# Mutating a nanobody against NADH dehydrogenase [ubiquinone] 1 alpha subcomplex subunit 2

Target sequence: MAGIRALGAGLKELRIHMCQKSPSSQGARDFMESFYVPLKQRNPELPILVRECSEIEPRLWARYGYGAETSVPLSNMNKESIMQKINEFASGPRMR

Starting nanobody, numbered sequentially along the chain: QVQLQESGGGLVQAGGSLRLSCAASGRTFGIKSIGWFRQAPGKEREFVATVIIKIDVPVYADFVKGRFTLSRDNAKNMVYLQMNSLKPEDTAVYYCGALVGLDDDDPDDEEDYWGQGTQVTVSS

In silico complex, binder last:
């Protein structure tokens, strides 16, 4: 499984919002099925919080130190692309 | 090898504005994120703002509270920090910092590069 790595100390929290049934969240659901456990095993100290809500568009949030946070939409993105987005968030600010 | 050079610092009264510039040169294709950090006398360097290049999304420290805006000119390899509503506590040396990856898929292969810094002094 390419792309599952230690995400580094700068990233303090990930949050994933998705719909349990909508087509636009299918990639997010597939990500949860295939990649969540190996990612969490590789990053045991990183909180990865998942929220399922009716009729929402899926979104990835990242929190860093100094209260810094950002997000991107995940709508219609497949599970491999979602993993790549997470890896790209790991290239965010390093917070010593 | 990446070189970063800051400019635009200076003395300004509280409530004023400054625009910092960071020119990146060298092997800039490896930059994964680039932005601004600052260090006041007697304090640790702290994060201000950075952009993650591949997703082109800025990330700001909470203390910025909308006062600072980060932008880029990709054609010129320039990153800018527009600082508005400046306060005396913003006084610091501001550093451009970049995270550079030598191998795209290996996070252990990343290095930090820093400029020399530019002084920002906000008088009350």
């Amino acid at each position: 499984m390419a792309g599952i790595r230690a995400l580094g100390a700068g990233l303090k929290e990930l949050r994933i919002h998705m719909c349990q049934k909508s087509p636009s969240s299918q990639g997010a659901r597939d990500f949860m099925e295939s990649f969540y456990v190996p990612l969490k095993q590789r990053n045991p100290e990183l909180p990865i919080l998942v929220r399922e809500c009716s009729e929402i568009e899926p979104r990835l949030w990242a929190r860093y130190g100094y209260g810094a946070e950002t997000s991107v939409p995940l709508s219609n993105m497949n599970k491999e692309s979602i993993m790549q987005k997470i890896n790209e968030f790991a290239s965010g600010p390093r917070m010593r | 090898q990446v070189q970063l050079q800051e400019s635009g610092g200076g003395l300004v009264q509280a409530g004023g504005s400054l625009r910092l510039s960071c020119a990146a040169s060298g092997r800039t294709f490896g930059i994964k994120s680039i932005g601004w950090f600052r260090q006041a006398p007697g304090k640790e360097r702290e994060f201000v703002a950075t952009v993650i290049i591949k997703i082109d999304v800025p990330v700001y420290a909470d203390f910025v509270k909308g006062r600072f805006t980060l932008s880029r000119d990709n054609a010129k390899n320039m990153v800018y920090l527009q600082m508005n509503s400046l306060k005396p506590e913003d006084t610091a040396v501001y550093y451009c910092g970049a995270l550079v990856g030598l191998d795209d898929d290996d996070p252990d292969d990343e290095e930090d590069y820093w400029g020399q810094g530019t002084q920002v002094t906000v008088s009350s």

All structures and binding outcomes here are computer predictions, not measurements.

1. P107L, in CDR3, is predicted to leave binding about the same. The binder's Pro107 rests against target Arg5, and leucine keeps that contact while also reaching target Leu7. The added hydrophobic contact brings no clear benefit, so the starting design remains the template, the best design so far on which each mutant is built.

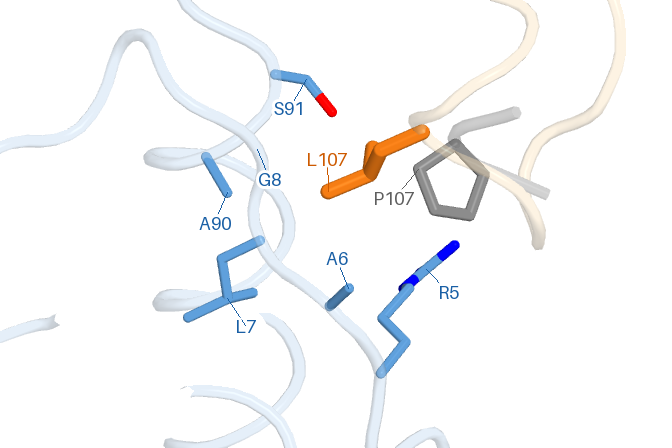
P107L near target Arg5, Leu7 and Ser91, with the old side chain gray, the new one orange and target residues blue. These views use one predicted model apiece and draw its polar contacts as dashes; only those that persist from model to model count as bonds in the text.

2. D105R makes no appreciable difference to predicted binding. Asp105 in CDR3 forms a backbone hydrogen bond with target Arg5, whereas the arginine has no lasting contact with the target. Since both the lost bond and the charge reversal are tolerated, this position probably contributes little. The template keeps Asp105.

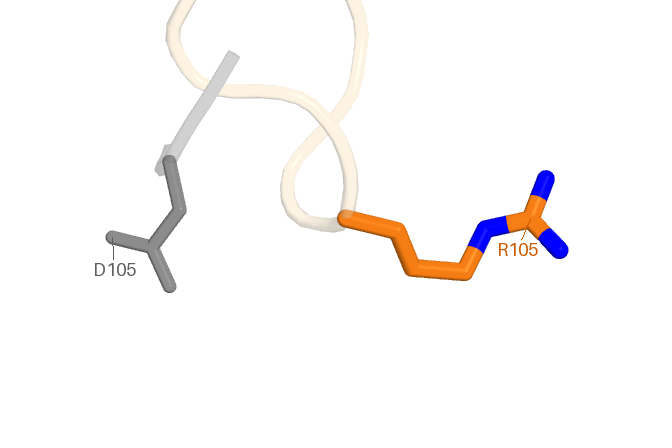
D105R, with the old binder overlaid on the new pose and no target residue near enough to draw.

3. V59S is predicted to weaken binding sharply. Val59 in CDR2 nestles among target Tyr64, Ala68, Thr70 and Pro93, and with serine the model finds no reliable binding arrangement. A small hydroxyl side chain likely covers this largely nonpolar patch poorly and is costly to bury. Valine stays.

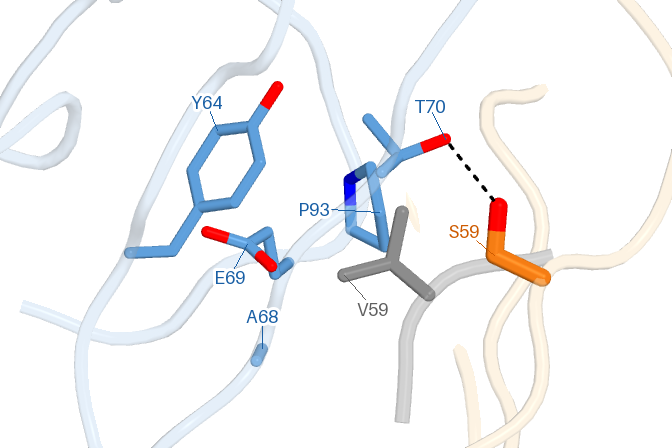
V59S among target Tyr64, Ala68, Thr70 and Pro93.

4. With P58G, predicted binding is essentially unchanged. Pro58 only grazes target Thr70, and glycine does the same. Although it lies next to the sensitive Val59 in CDR2, neither its ring nor its rigidity seems essential in this template, which is retained.

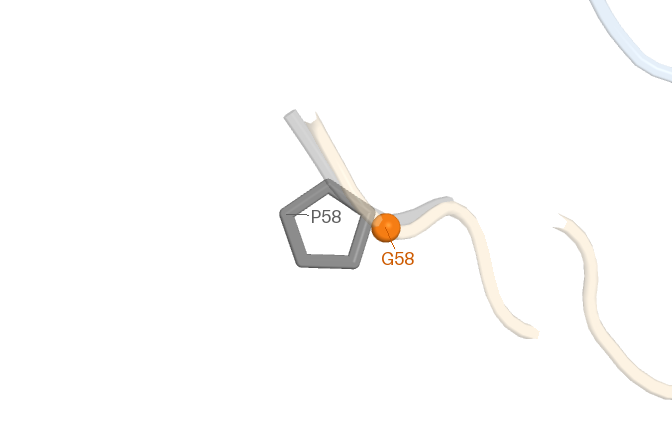
P58G, with no target residue close enough to show.

5. T50P/I52D/I55G is predicted to weaken binding greatly. In the template's CDR2, Thr50 touches target Pro93, Ile52 meets target Phe89, Ser91 and Gly92, and Ile55 lies against target Lys85, Glu88 and Phe89. The mutant cannot be placed with confidence and is discarded. Proline may distort the strand, aspartate brings charge to a hydrophobic contact, and glycine removes a side chain, but their effects cannot be separated.

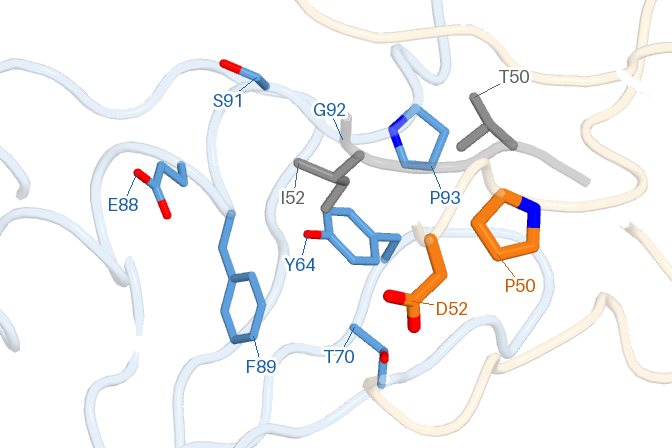
I52D and T50P overlaid on the template's pose, near target Phe89, Ser91, Gly92 and Pro93.

6. V57I/L99D/E110D is predicted to weaken binding. Val57 in CDR2 contacts target Thr70. In CDR3, Leu99 leans on target Ser91 and Arg94, and Glu110 forms a salt bridge with that arginine. The mutant's placement is too uncertain for new contacts to be read. Exchanging leucine for a charged residue is the most drastic step chemically, though no mutation is isolated here. None is kept.

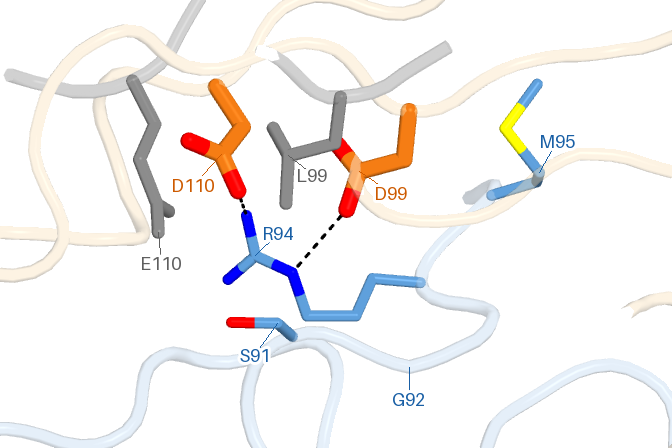
L99D and E110D beside target Ser91, Gly92, Arg94 and Met95.

7. I52L is predicted to strengthen binding greatly. Leucine keeps isoleucine's contacts with target Phe89 and Ser91 but leaves Gly92. Elsewhere, the binder's Pro58 gains a backbone hydrogen bond with target Thr70, while its Val59 loses target Ala68 and its Asp112 loses a salt bridge to target Arg94. Moving the side chain's branch point outward may let CDR2 settle better against the target strand, although the contacts hardly explain so large a gain. This mutant becomes the template.

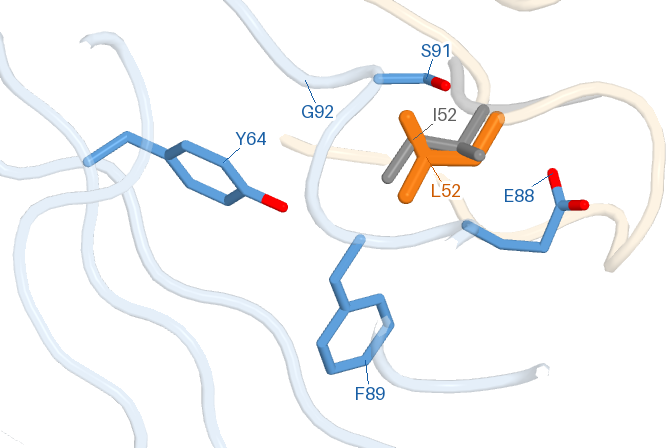
I52L beside target Tyr64, Phe89, Ser91 and Gly92.

8. Predicted binding weakens with T50V. In the new template Thr50 only brushes target Pro93. Valine makes firmer contact there, and the binder's framework Phe47 picks up target Met95. These gains do not explain the decline; perhaps the threonine hydroxyl helps support the binder's own structure. Thr50 is retained.

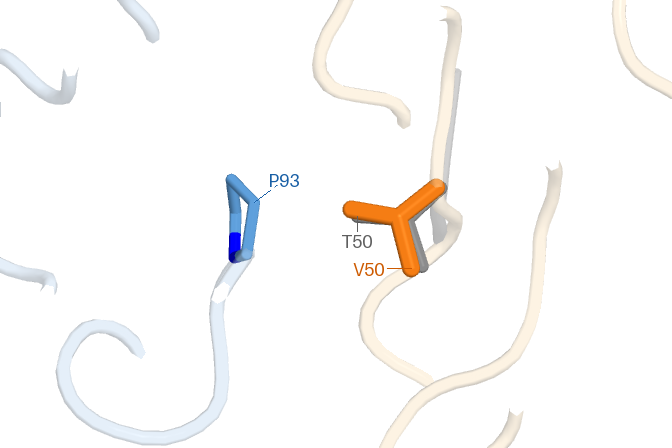
T50V next to target Pro93.

9. L99T is also predicted to weaken binding. Leucine reaches target Ser91 and Arg94, but the shorter, more polar threonine holds neither. Other CDR3 residues gain contacts, including a salt bridge from Asp108 to target Arg94, while framework Glu46 loses target Tyr66. The new contacts apparently cannot replace a nonpolar side chain at position 99, and the template is unchanged.

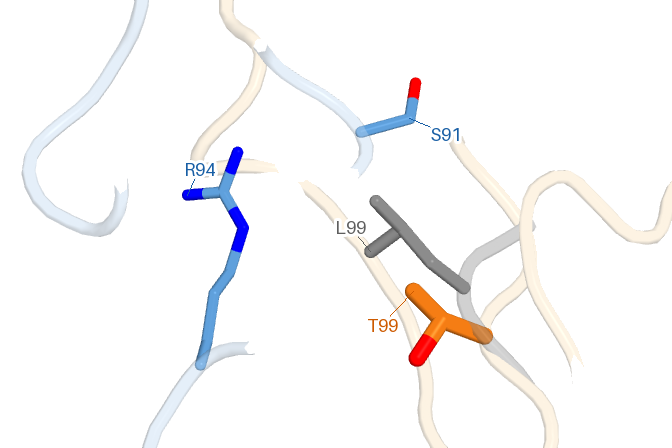
L99T near target Ser91 and Arg94.

10. For L52Y/K54V/L99I, the prediction is much weaker binding. The template sets Leu52 against target Phe89 and Ser91, Lys54 against target Glu88, and Leu99 against target Ser91 and Arg94. No dependable complex emerges for the mutant, which is dropped. Tyrosine may be too large for the space leucine fills, and valine removes a positive charge near a target glutamate, but the loss cannot be assigned to one mutation.

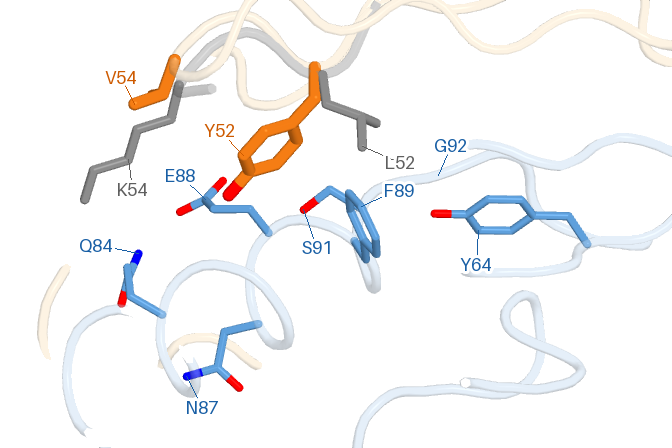
L52Y and K54V superimposed on the template's pose, near target Glu88, Phe89 and Ser91.

11. I55Y is predicted to weaken binding severely. Ile55 in CDR2 fits against Lys85, Glu88 and Phe89 on the target's helix, and with tyrosine the model cannot settle on a bound position. This single mutation suggests that the site suits a compact aliphatic side chain and has little room for a long aromatic one. Isoleucine stays.

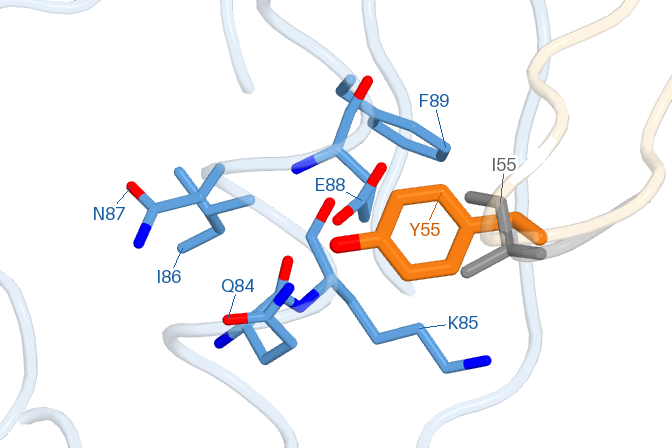
I55Y laid over the template's pose, beside target Lys85, Glu88 and Phe89.

12. L99I/D108E/E110D is predicted to strengthen binding. Ile99 keeps leucine's contact with target Arg94 but not Ser91. Glu108 just reaches target Arg96, where Asp108 had no stable partner. Asp110 trades glutamate's salt bridge with target Arg94 for backbone hydrogen bonds with Arg94 and Arg96. The binder also gains contacts from Lys32 to target Ser91, Asp103 to target Arg5 and Pro107 to target Leu7. CDR3 seems to sit better overall, though this mutant alone cannot apportion the credit. All three mutations enter the template.

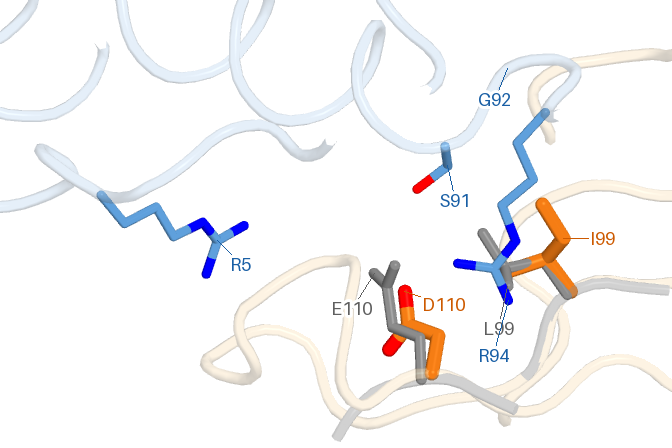
E110D and L99I near target Arg5, Ser91, Gly92 and Arg94.

13. I31L/I99D/E108R is predicted to weaken binding markedly. Ile31 in CDR1 has no persistent target contact, Ile99 lies against target Arg94, and Glu108 skims target Arg96. The mutant has no trustworthy bound structure and is set aside. Arg108 could be repelled by the target's arginine-rich tail, and Asp99 again replaces a nonpolar contact with a charge. Either, or both, may contribute.

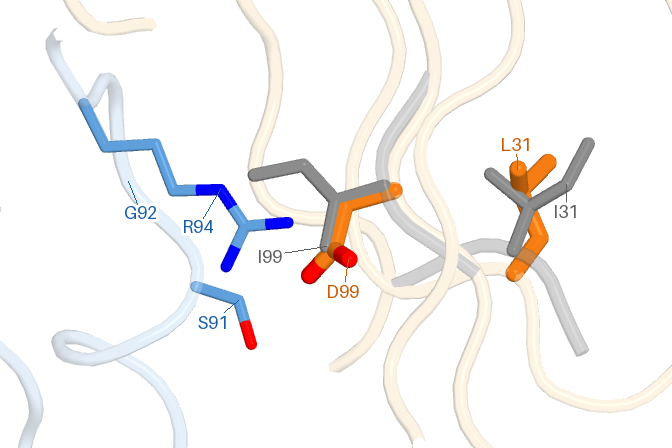
I99D and I31L overlaid on the template's pose, with target Ser91, Gly92 and Arg94.

14. D110E, which restores the original residue, is predicted to weaken binding. Glutamate forms salt bridges with target Arg5 and Arg94 and a hydrogen bond with target Ser91, in place of aspartate's backbone hydrogen bonds with Arg94 and Arg96. The loop's other contacts shift too: the binder's Pro107 loses target Leu7 and swaps its backbone hydrogen bond from target Arg94 to Arg5. The shorter acid probably allows a better loop arrangement, which outweighs the salt bridges. Asp110 stays, and likely accounts for some of the gain in mutant 12.

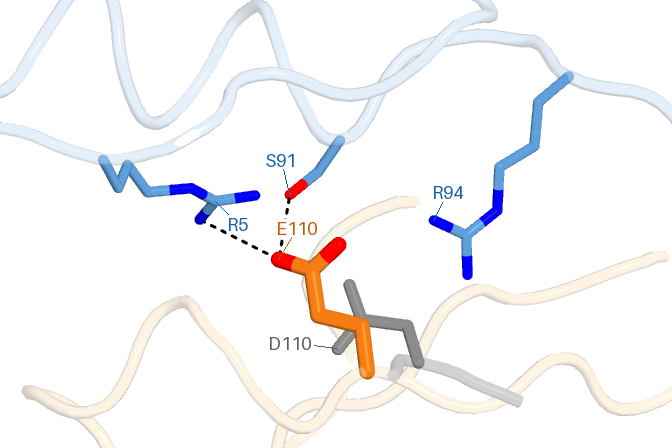
D110E among target Arg5, Ser91 and Arg94.

15. A large loss of binding is predicted for D112W. In this template, Asp112 of CDR3 forms a salt bridge with target Arg94 and touches target Arg96. With tryptophan, the model cannot locate the binder reliably. Removing the negative charge and adding a bulky ring could each disturb this basic patch, so aspartate is kept.

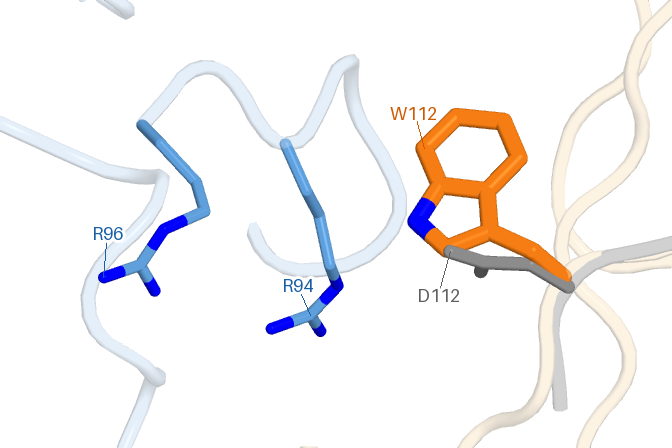
D112W beside target Arg94 and Arg96.

16. K32Q/S33D/D110S is predicted to weaken binding substantially. Lys32 and Ser33 in CDR1 both touch target Ser91, and Ser33 hydrogen bonds to its backbone. Asp110 makes its backbone hydrogen bonds with target Arg94 and Arg96. The mutant's binding arrangement is unresolved. Aspartate at 33 may be a poor partner for the target's backbone, and serine at 110 removes an acid near arginines, but neither idea is tested alone. The template stands.

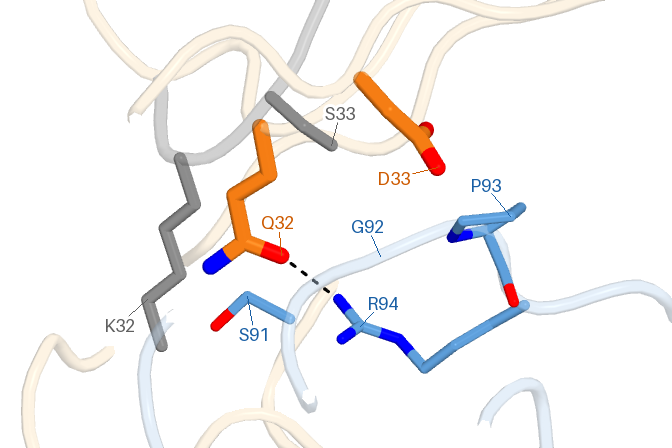
K32Q and S33D near target Ser91, Gly92, Pro93 and Arg94.

17. I34M is predicted to strengthen binding. Neither isoleucine nor methionine at this CDR1 position makes sustained contact with the target. Elsewhere in the binder, framework Phe37 gains target Met95, and Leu52 and Ile99 engage target Ser91, while Asp110 loses its bond with target Arg96. The side chain at this position usually faces a nanobody's core, so methionine may act indirectly by adjusting the loops above it. The mutant becomes the template.

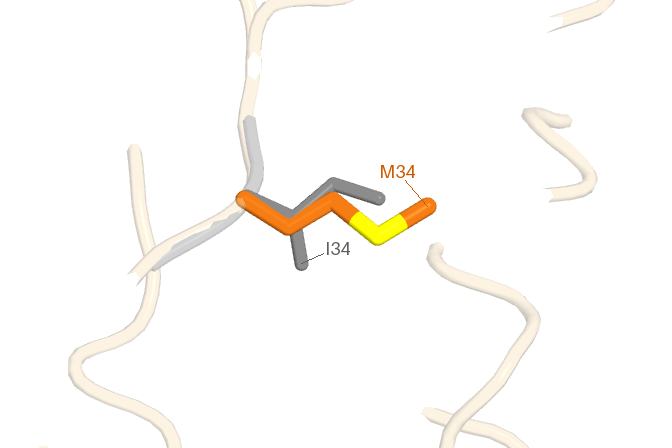
I34M, with no target residue within drawing distance.

18. I99D is predicted to weaken binding strongly. Isoleucine lies against target Ser91 and Arg94, and aspartate replaces these contacts with a salt bridge to Arg94. The binder's Ser33 also loses its close fit against target Ser91, and its Pro107 loses target Ala6. Together with L99T, this suggests that position 99 needs nonpolar bulk, even beside an arginine. It may also help explain mutants 6 and 13, which both carry Asp99. Isoleucine is retained.

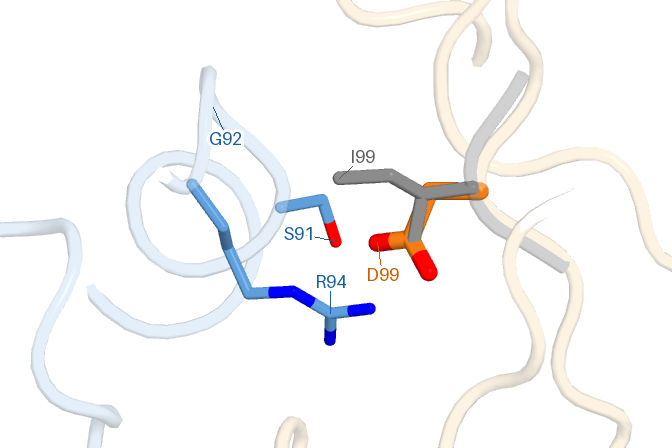
I99D beside target Ser91, Gly92 and Arg94.

The best design overall is mutant 17, which carries I34M/I52L/L99I/D108E/E110D. It is predicted to bind much more strongly than the starting nanobody, and its interface is modelled with confidence.

Final sequence: QVQLQESGGGLVQAGGSLRLSCAASGRTFGIKSMGWFRQAPGKEREFVATVLIKIDVPVYADFVKGRFTLSRDNAKNMVYLQMNSLKPEDTAVYYCGAIVGLDDDDPEDDEDYWGQGTQVTVSS

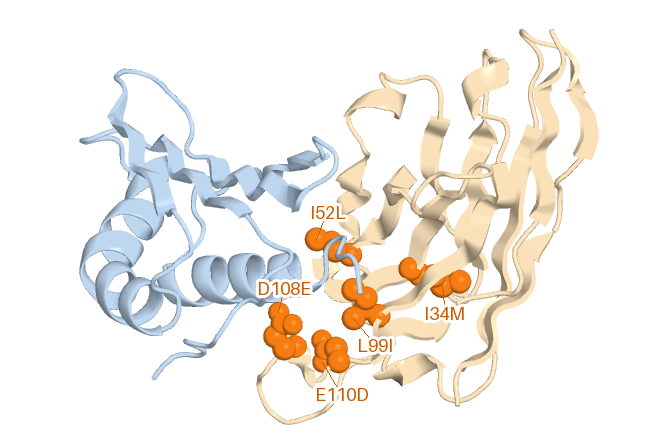
The final complex, with the target pale blue, the binder pale orange and the side chains that differ from the start as orange spheres.

The predictions favor a binder that covers the target's nonpolar surfaces with moderately sized aliphatic side chains. In CDR2, that means Leu52 against target Phe89 and Ser91, Ile55 on the same helix, and Val59 against target Tyr64, Thr70 and Pro93. In CDR3, it means isoleucine or leucine at 99, beside target Ser91 and Arg94.

Around these contacts, the favored design meets the target's basic tail with short acids: Asp110 in a backbone hydrogen bond with Arg94, and Asp112 in a salt bridge with it. It keeps Thr50 and gains from Met34, which has no direct contact. The binder's Ser33 bonds to the backbone of target Ser91, and its framework Phe47 and Asp62 hold the loop around target Tyr66, though these residues are never mutated alone. Binder positions 58, 105 and 107 each tolerate the one substitution tried in the starting design.

The predictions disfavor serine at 59, threonine or aspartate at 99, valine at 50, and large aromatic rings at 55 or 112. They also caution against choosing a residue for its salt bridges alone, since Glu110 and Asp99 both form them and are each predicted to weaken binding relative to their templates.